# Minibinder design against a two-component response regulator

Target, a two-component response regulator protein from Gammaproteobacteria: MNTSILLVDDHEIVRRGCRELLAHGDYHVTHEAASGEKAWRLFLSESPRVIVLDLSMDNMGGLEIVRRVHAHDTRTAVLVFTMHDDPTYATRALKAGAMGYITKTSPPESLLEGIEKVLKGSIYLSQDIAQAIALSELSIHDNPVKALSAREFEVFQLLVDGHSNPQIAQTLSLSHKSVSNYVLRIKHKLAADSIADLVRLAINQGLTKHNVVPDRRPSRSRSGRHPSSMA

Starting design, a 78-residue minibinder: SLERRYEKSGPELEFDRFVYARFLAARDAFYAENPDVAGDPDSPDRQEYDFTDRILSAALQNSRDRHARLRRRVRAAQ

The two are predicted to dock like this:
Amino acid sequence: MNTSILLVDDHEIVRRGCRELLAHGDYHVTHEAASGEKAWRLFLSESPRVIVLDLSMDNMGGLEIVRRVHAHDTRTAVLVFTMHDDPTYATRALKAGAMGYITKTSPPESLLEGIEKVLKGSIYLSQDIAQAIALSELSIHDNPVKALSAREFEVFQLLVDGHSNPQIAQTLSLSHKSVSNYVLRIKHKLAADSIADLVRLAINQGLTKHNVVPDRRPSRSRSGRHPSSMA
Amino acid sequence: SLERRYEKSGPELEFDRFVYARFLAARDAFYAENPDVAGDPDSPDRQEYDFTDRILSAALQNSRDRHARLRRRVRAAQ
Repeated sequence: MNTSILLVDDHEIVRRGCRELLAHGDYHVTHEAASGEKAWRLFLSESPRVIVLDLSMDNMGGLEIVRRVHAHDTRTAVLVFTMHDDPTYATRALKAGAMGYITKTSPPESLLEGIEKVLKGSIYLSQDIAQAIALSELSIHDNPVKALSAREFEVFQLLVDGHSNPQIAQTLSLSHKSVSNYVLRIKHKLAADSIADLVRLAINQGLTKHNVVPDRRPSRSRSGRHPSSMA
Repeated sequence: SLERRYEKSGPELEFDRFVYARFLAARDAFYAENPDVAGDPDSPDRQEYDFTDRILSAALQNSRDRHARLRRRVRAAQ
């Protein structure tokens, strides 16, 4: 039986390397796309069994492709193959329906192992991403941002990047009331009294585009305790 | 080399076993303090634990299979 593989990456030299690697496992790439839009059209017309997908393309975001394919047809396995090694992003891809996540820095045999596993209906993770996800889950109490829901995290990211509540509402297609409620929940979950507290937390966790800020302790005096705030 | 890959795969498997065991212990401790969450499959906390269980058990199985495959190849080369 021939396994139909759609390879999606916007760099031709990467696609060539993937074709050569897959050929070592007797897999042949049947279709290629350099953009999310072409990938979506090919998915609809060709119904590939496996999509090998890079997440960093410029038009239709890679996570959106994962969501659309999963919602449309769960028979097609999406296997992410990317330079992104952030366990939070990998977790989102898996929650969106990806059947595997492999970093491009992984040993070459990882892609072949991944295809074998997803064809059997099993999830595959390259070792580095599996360990990163495991460590982030074990340290959830040391990383309170992990306690945010997916939507709360999106709002949090826009807040710490300097967007206003109306801008967030527009960007995420939410009402102003919904955004206000999310902001209150975020502050509560992260024990933050201000946007500045949220920004400081984001910087300490490497979650903002501007990671060059030194010590940002509040300028308040030596008092850090309020007996009335103890529960 | 094949031997070097096999030697790395043992500690990697032991690490994945350790992490999964630690996850299960943390989950069980949380459920002991929050039995209503443990009993509610629609709870967001329960759903997060079930998702993490699925991911970490898959990672452990991937590591098990890799270690076993490498062990067989090393033994066949001897």

The site combines hydrophobic residues on the target's helices (L94, I133, A134, L135, L138), a loop from I123 to S126, and polar or charged residues including K95, E109, E113, K117, Q127 and E137. The binder meets it with helices 1 and 3.

All structures here are computer models, and every effect on binding is predicted from them, not measured. Each step makes substitutions in the running best, initially the starting design, and is compared with it.

## 1. R22D/E48Q

R22D/E48Q is predicted to impair binding severely. In the starting design, R22 on helix 1 rests against target L138, and E48 on helix 3 forms a salt bridge with target K95. Aspartate has less reach than arginine and glutamine has no charge, so either contact could suffer. The variant cannot be placed reliably on the target and is dropped.

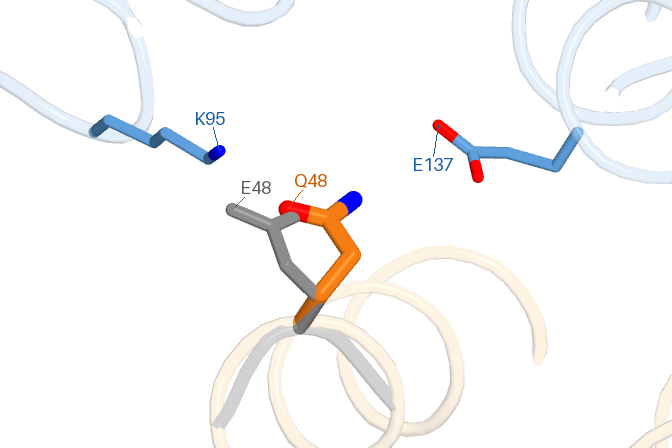
E48Q near target K95 and E137, with the variant laid onto the earlier pose, the old side chain gray, the new one orange and target residues blue. In every panel, a dashed line is a polar contact in that particular model; the text goes by what most predictions agree on, which may be fewer bonds.

## 2. N62Q/R66S

N62Q/R66S is computed to be unfavorable. On helix 3, N62 lies against target Y124 and hydrogen-bonds to the backbone of L125, while R66 pairs with target E113 and hydrogen-bonds to Q127. The longer glutamine may misplace its amide, and serine is probably too short to replace arginine, though the model offers no dependable pose to check.

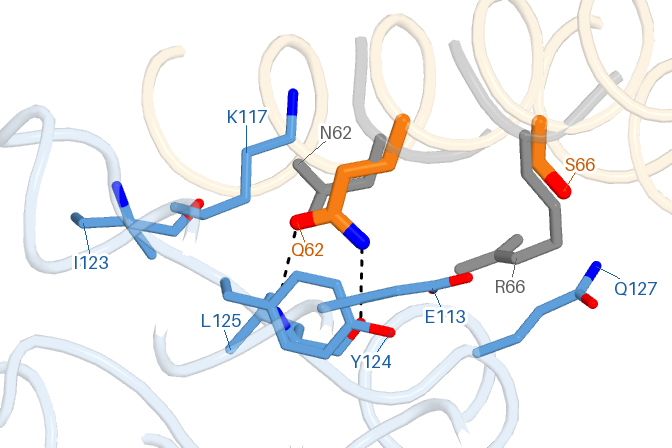
N62Q/R66S with target E113, K117, I123, Y124, L125 and Q127.

## 3. R5K/I55T

A large loss of binding is predicted for R5K/I55T, whose placement is uncertain. Lysine keeps the charge that R5 on helix 1 uses to pair with target E109. Threonine puts a smaller, polar side chain where I55 on helix 3 contacts target L94 and I133. That is the harsher chemical change, but neither substitution is tested alone.

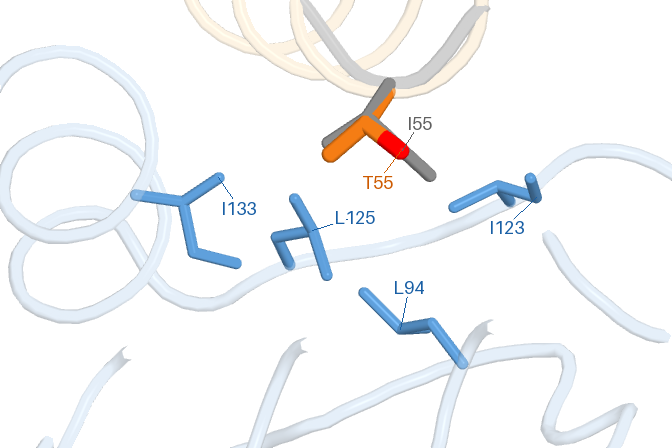
I55T beside target L94, I123, L125 and I133.

## 4. E12Q/R66A

E12Q/R66A is predicted to impair binding, and no clear pose emerges. E12 on helix 1 sits against target Q127, and glutamine keeps its size while removing its charge. Alanine at 66 cannot make arginine's polar bonds to target E113 and Q127, so a shortened side chain there is again a plausible cause.

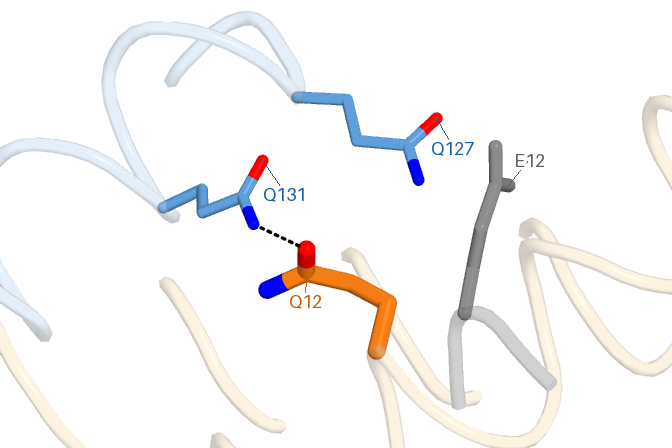
E12Q next to target Q127 and Q131.

## 5. E48P/D65E

E48P/D65E is computed to be strongly unfavorable. Both original residues form salt bridges from helix 3, E48 with target K95 and D65 with target K117. Proline removes the first charge and may distort the helix, while glutamate holds the second on a longer side chain. Without a trustworthy pose, these explanations remain inferences.

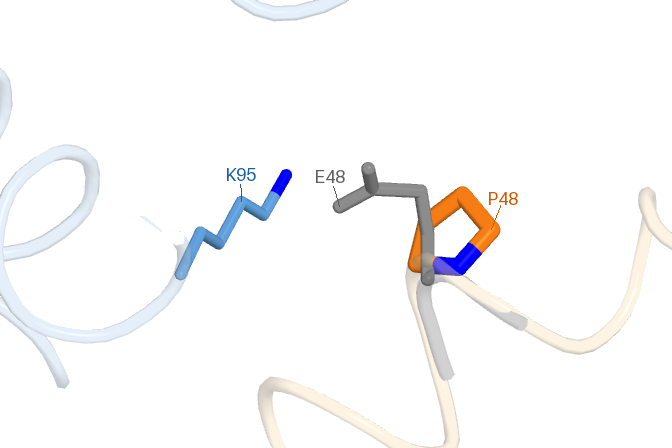
E48P near target K95, with the variant laid onto the earlier pose.

## 6. V19N/A58G

With V19N/A58G, predicted binding falls sharply and the binder's position is unresolved. V19 on helix 1 and A58 on helix 3 make small hydrophobic contacts with target A134 and I123, respectively. Asparagine brings a polar amide to a nonpolar surface, and glycine removes a methyl group and tends to loosen helices. The starting design remains the running best.

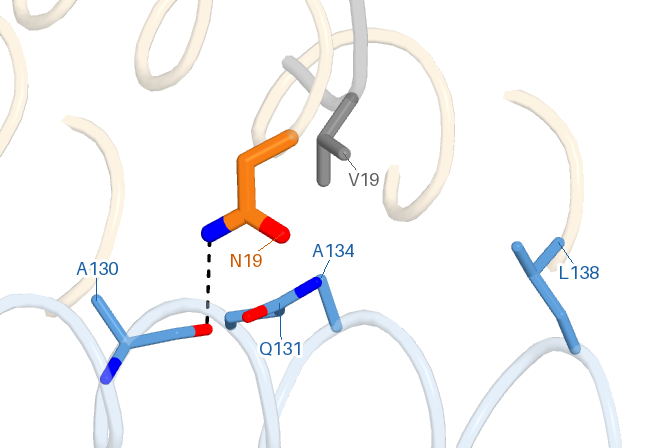
V19N among target A130, Q131, A134 and L138.

## 7. F18Y/Q61E

F18Y/Q61E is predicted to improve binding. Position 18 on helix 1 has no lasting target contact with either ring. Q61 on helix 3 also has none, but E61 forms a salt bridge with target K117, the lysine that binder D65 engages in the starting design. This charge pairing is the likelier explanation, although Y18 could contribute indirectly. Both substitutions enter the running best.

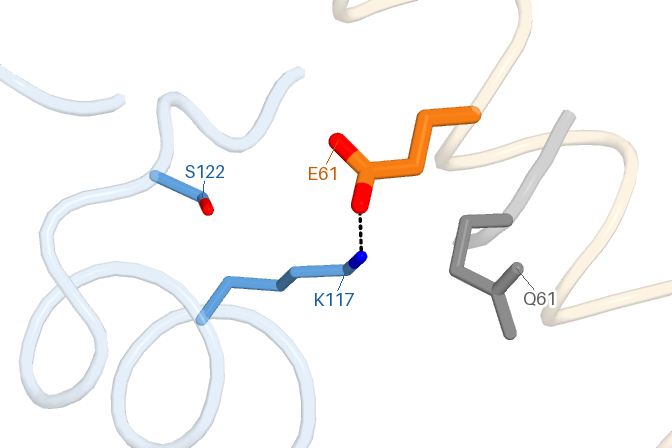
Q61E with target K117 and S122.

## 8. F51L/E61I

F51L/E61I is computed to be unfavorable and yields no reliable pose. The ring of F51 on helix 3 covers target T91, L94 and K95, a patch that the smaller leucine may fill less well. Isoleucine at 61 cannot keep the new salt bridge with target K117. Either loss could account for the result.

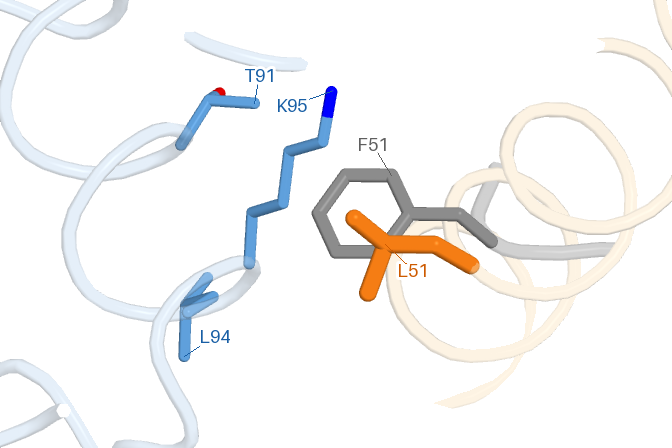
F51L against target T91, L94 and K95.

## 9. F51W

F51W leaves predicted binding about the same. Tryptophan contacts target T91, L94 and K95 just as phenylalanine does, though the binder's pose shifts. The patch seems to accept a larger aromatic ring without rewarding it, and the running best keeps F51.

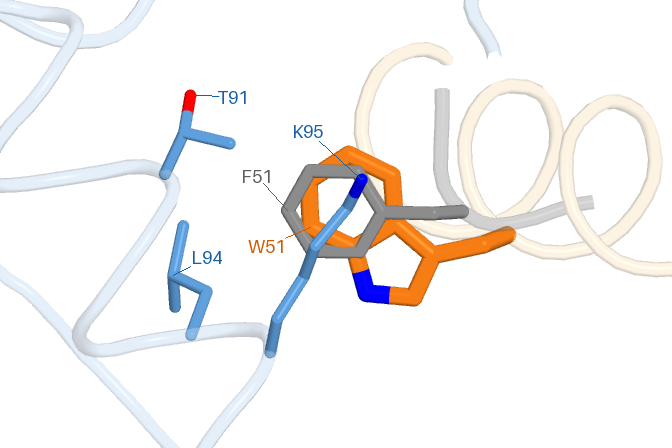
F51W against target T91, L94 and K95.

## 10. T52K/L56Y

T52K/L56Y is predicted to improve binding greatly. On helix 3, T52 simply rests against target E137, whereas K52 forms a salt bridge with it. L56 contacts target A134 and E137, while Y56 only grazes these and I133. Elsewhere, binder V19 loses contact with target L138, I55 with I133, and N62 its hydrogen bond to the I123 backbone.

Placing a positive charge by E137 is the clearest chemical gain, but the substitutions come together and the contacts do not fully explain so large an effect. Both are carried forward.

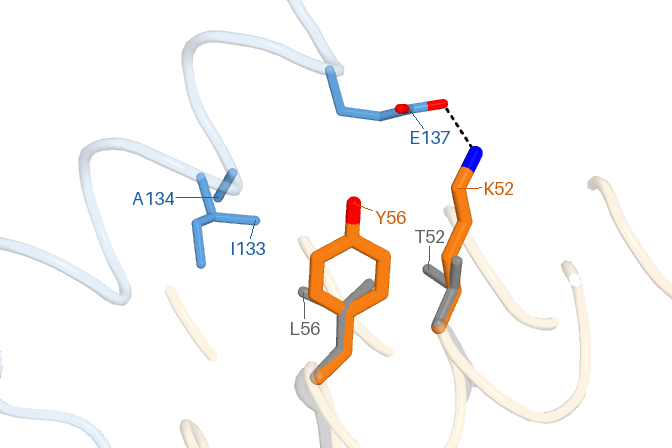
T52K/L56Y with target I133, A134 and E137, the old binder laid onto the new pose.

## 11. K52H/R54Y

K52H/R54Y is computed to be highly unfavorable. Histidine, shorter than lysine and mostly neutral, touches target E137 without forming the salt bridge. Y54 on helix 3 lies against target I123, as R54 does. Binder N62 trades its hydrogen bond to the target L125 backbone for one to K117, and R66 leaves target Q127, which binder D16 now hydrogen-bonds. The new bonds apparently do not make up for the lost charge pair and loop contacts.

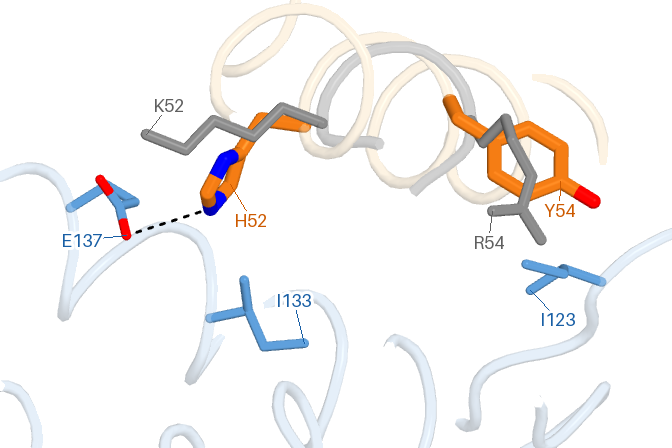
K52H/R54Y with target I123, I133 and E137.

## 12. E14Q/D65N

E14Q/D65N is predicted to impair binding substantially. Position 14 on helix 1 has no consistent target contact before or after. N65 keeps the shape of aspartate but not its charge, and the salt bridge with target K117 fades to a marginal touch. Binder N62 also loses its bond to the target L125 backbone, and R69 its packing against E113. The contacts point toward D65N, though it is not isolated.

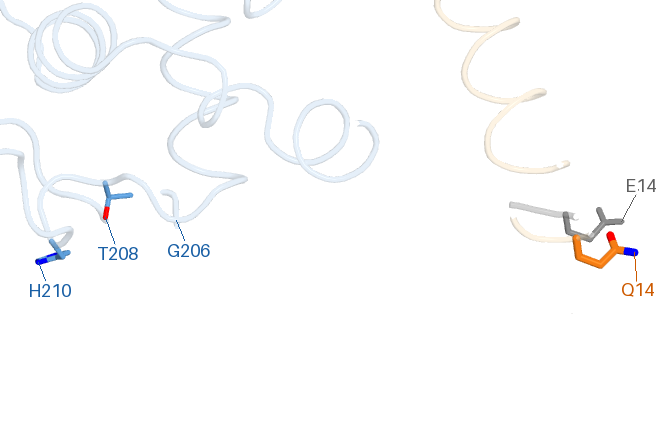
E14Q shown with target G206, T208 and H210.

## 13. E61K/R66P

The prediction for E61K/R66P is much weaker binding, with no dependable pose. Lysine at 61 replaces an attraction to target K117 with a likely repulsion. Proline at 66 removes the arginine that lies against target Q127 and may kink helix 3.

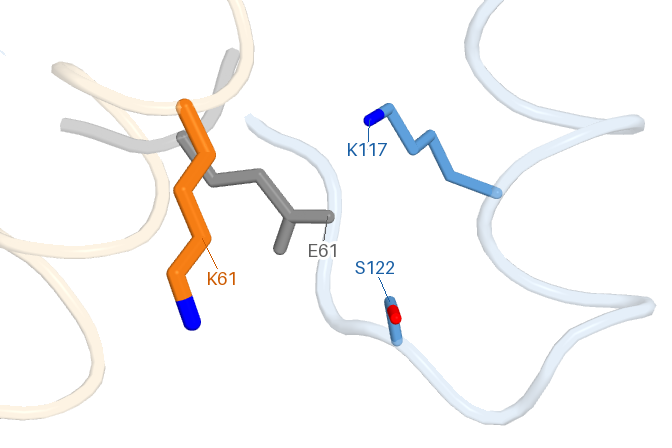
E61K with target K117 and S122.

## 14. Y56E

Y56E is computed to be unfavorable. Y56 lightly touches target I133, A134 and E137, while glutamate keeps only a faint contact with E137. Because this substitution stands alone, position 56 matters to the prediction despite its slight contacts. An acid probably suits neither the hydrophobic surface nor the like charge of E137.

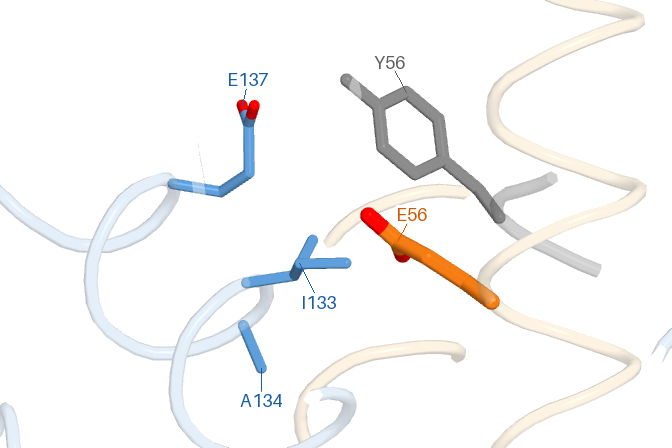
Y56E near target I133, A134 and E137.

## 15. Y56W/A58E

Y56W/A58E is predicted to impair binding. W56 sits more firmly on target I133 and A134 than tyrosine does, and E58 adds target S122 to alanine's contact with I123. The pose shifts, giving binder R54 a hydrogen bond to the target G121 backbone but breaking the contacts of E61 with target K117, N62 with the L125 backbone and R66 with Q127. The extra bulk may gain local packing at the cost of the wider fit.

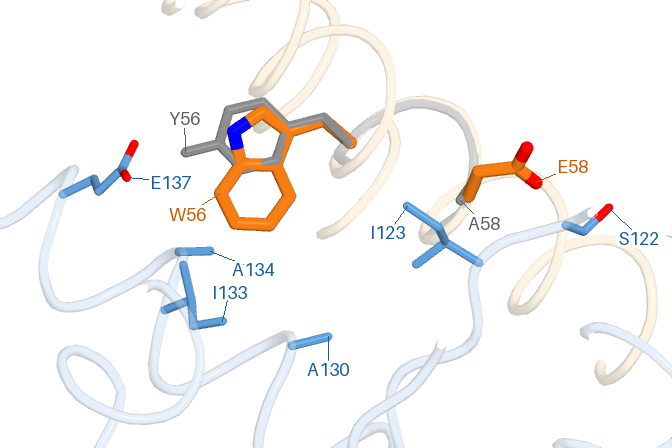
Y56W/A58E with target S122, I123, A130, I133, A134 and E137, the old binder laid onto the new pose.

## 16. D16L

D16L is computed to be favorable. D16 on helix 1 hydrogen-bonds to target Q127 in the starting design, but has no stable partner in the running best. Leucine settles against target A130. Binder E12 also gains packing and a backbone hydrogen bond with target Q131, and Y18 reaches target L138. Replacing an unpaired charge with a helix-friendly hydrophobic residue appears to seat helix 1 better, and L16 is kept.

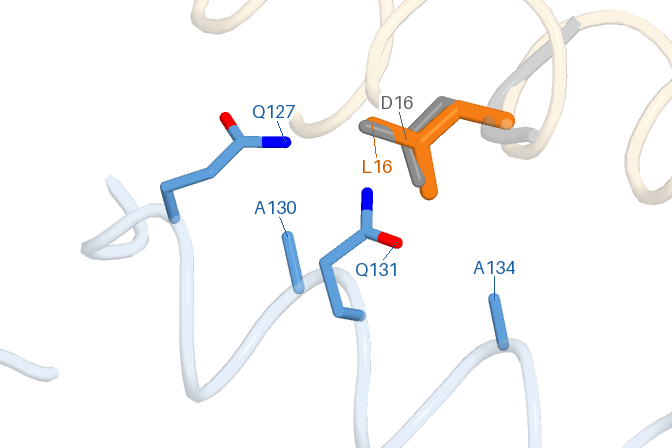
D16L with target Q127, A130, Q131 and A134, the old binder laid onto the new pose.

## 17. F51V/R66K

F51V/R66K is predicted to impair binding. Valine retains contact with target K95 but loses T91 and L94. R66 by now hydrogen-bonds to target Y124, Q127 and the L125 backbone, whereas lysine only brushes Q127, suggesting that charge alone cannot replace arginine's branched donor group. Binder I55 regains target I133, but R69 loses its packing against E113 and R73 its salt bridge with E109. The running best is unchanged.

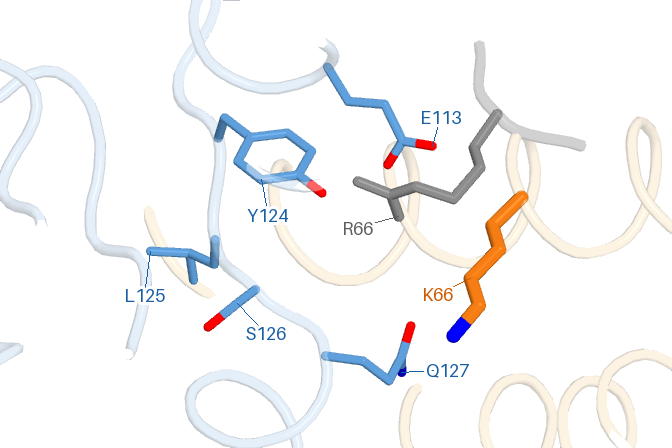
R66K with target E113, Y124, L125, S126 and Q127.

## The best design

The best design carries D16L/F18Y/T52K/L56Y/Q61E, from steps 7, 10 and 16. It is predicted to bind far better than the starting design, and its interface is modelled with confidence.

Final sequence: SLERRYEKSGPELEFLRYVYARFLAARDAFYAENPDVAGDPDSPDRQEYDFKDRIYSAALENSRDRHARLRRRVRAAQ

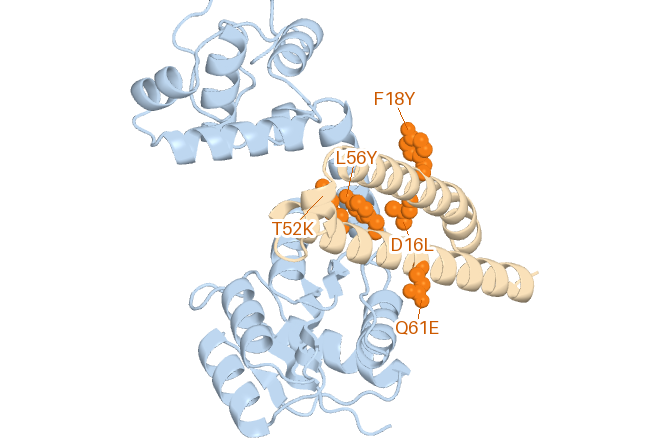
The whole complex, with the target pale blue, the binder pale orange and side chains that differ from the start as orange spheres.

## What the target wants from a binder

The predictions favor hydrophobic coverage of the target's helices. On binder helix 1, F15, L16, Y18 and V19 together cover target A130, A134, L135 and L138. On helix 3, they favor an aromatic ring at 51 over target T91, L94 and K95, with nonpolar I55 and small A58 against I123. Y56 ends up lying against target I133 and hydrogen-bonding to E137.

Around this packing, the models favor complementary charges: acids at binder 61 and 65 for target K117, an acid at 48 for K95, lysine at 52 for E137, and arginines at 5, 69 and 73 for E109 and E113. Along the target's loop and Q127, they favor the hydrogen bonds of binder N62 and R66.

The predictions argue against an acid at 56 and an unpaired acid at 16, both tested singly. Less certainly, since the evidence comes from paired substitutions, they disfavor neutralizing or reversing salt bridges, replacing R66, shrinking or polarizing hydrophobic contacts, putting proline or glycine in helix 3, and adding bulk that disturbs the loop contacts.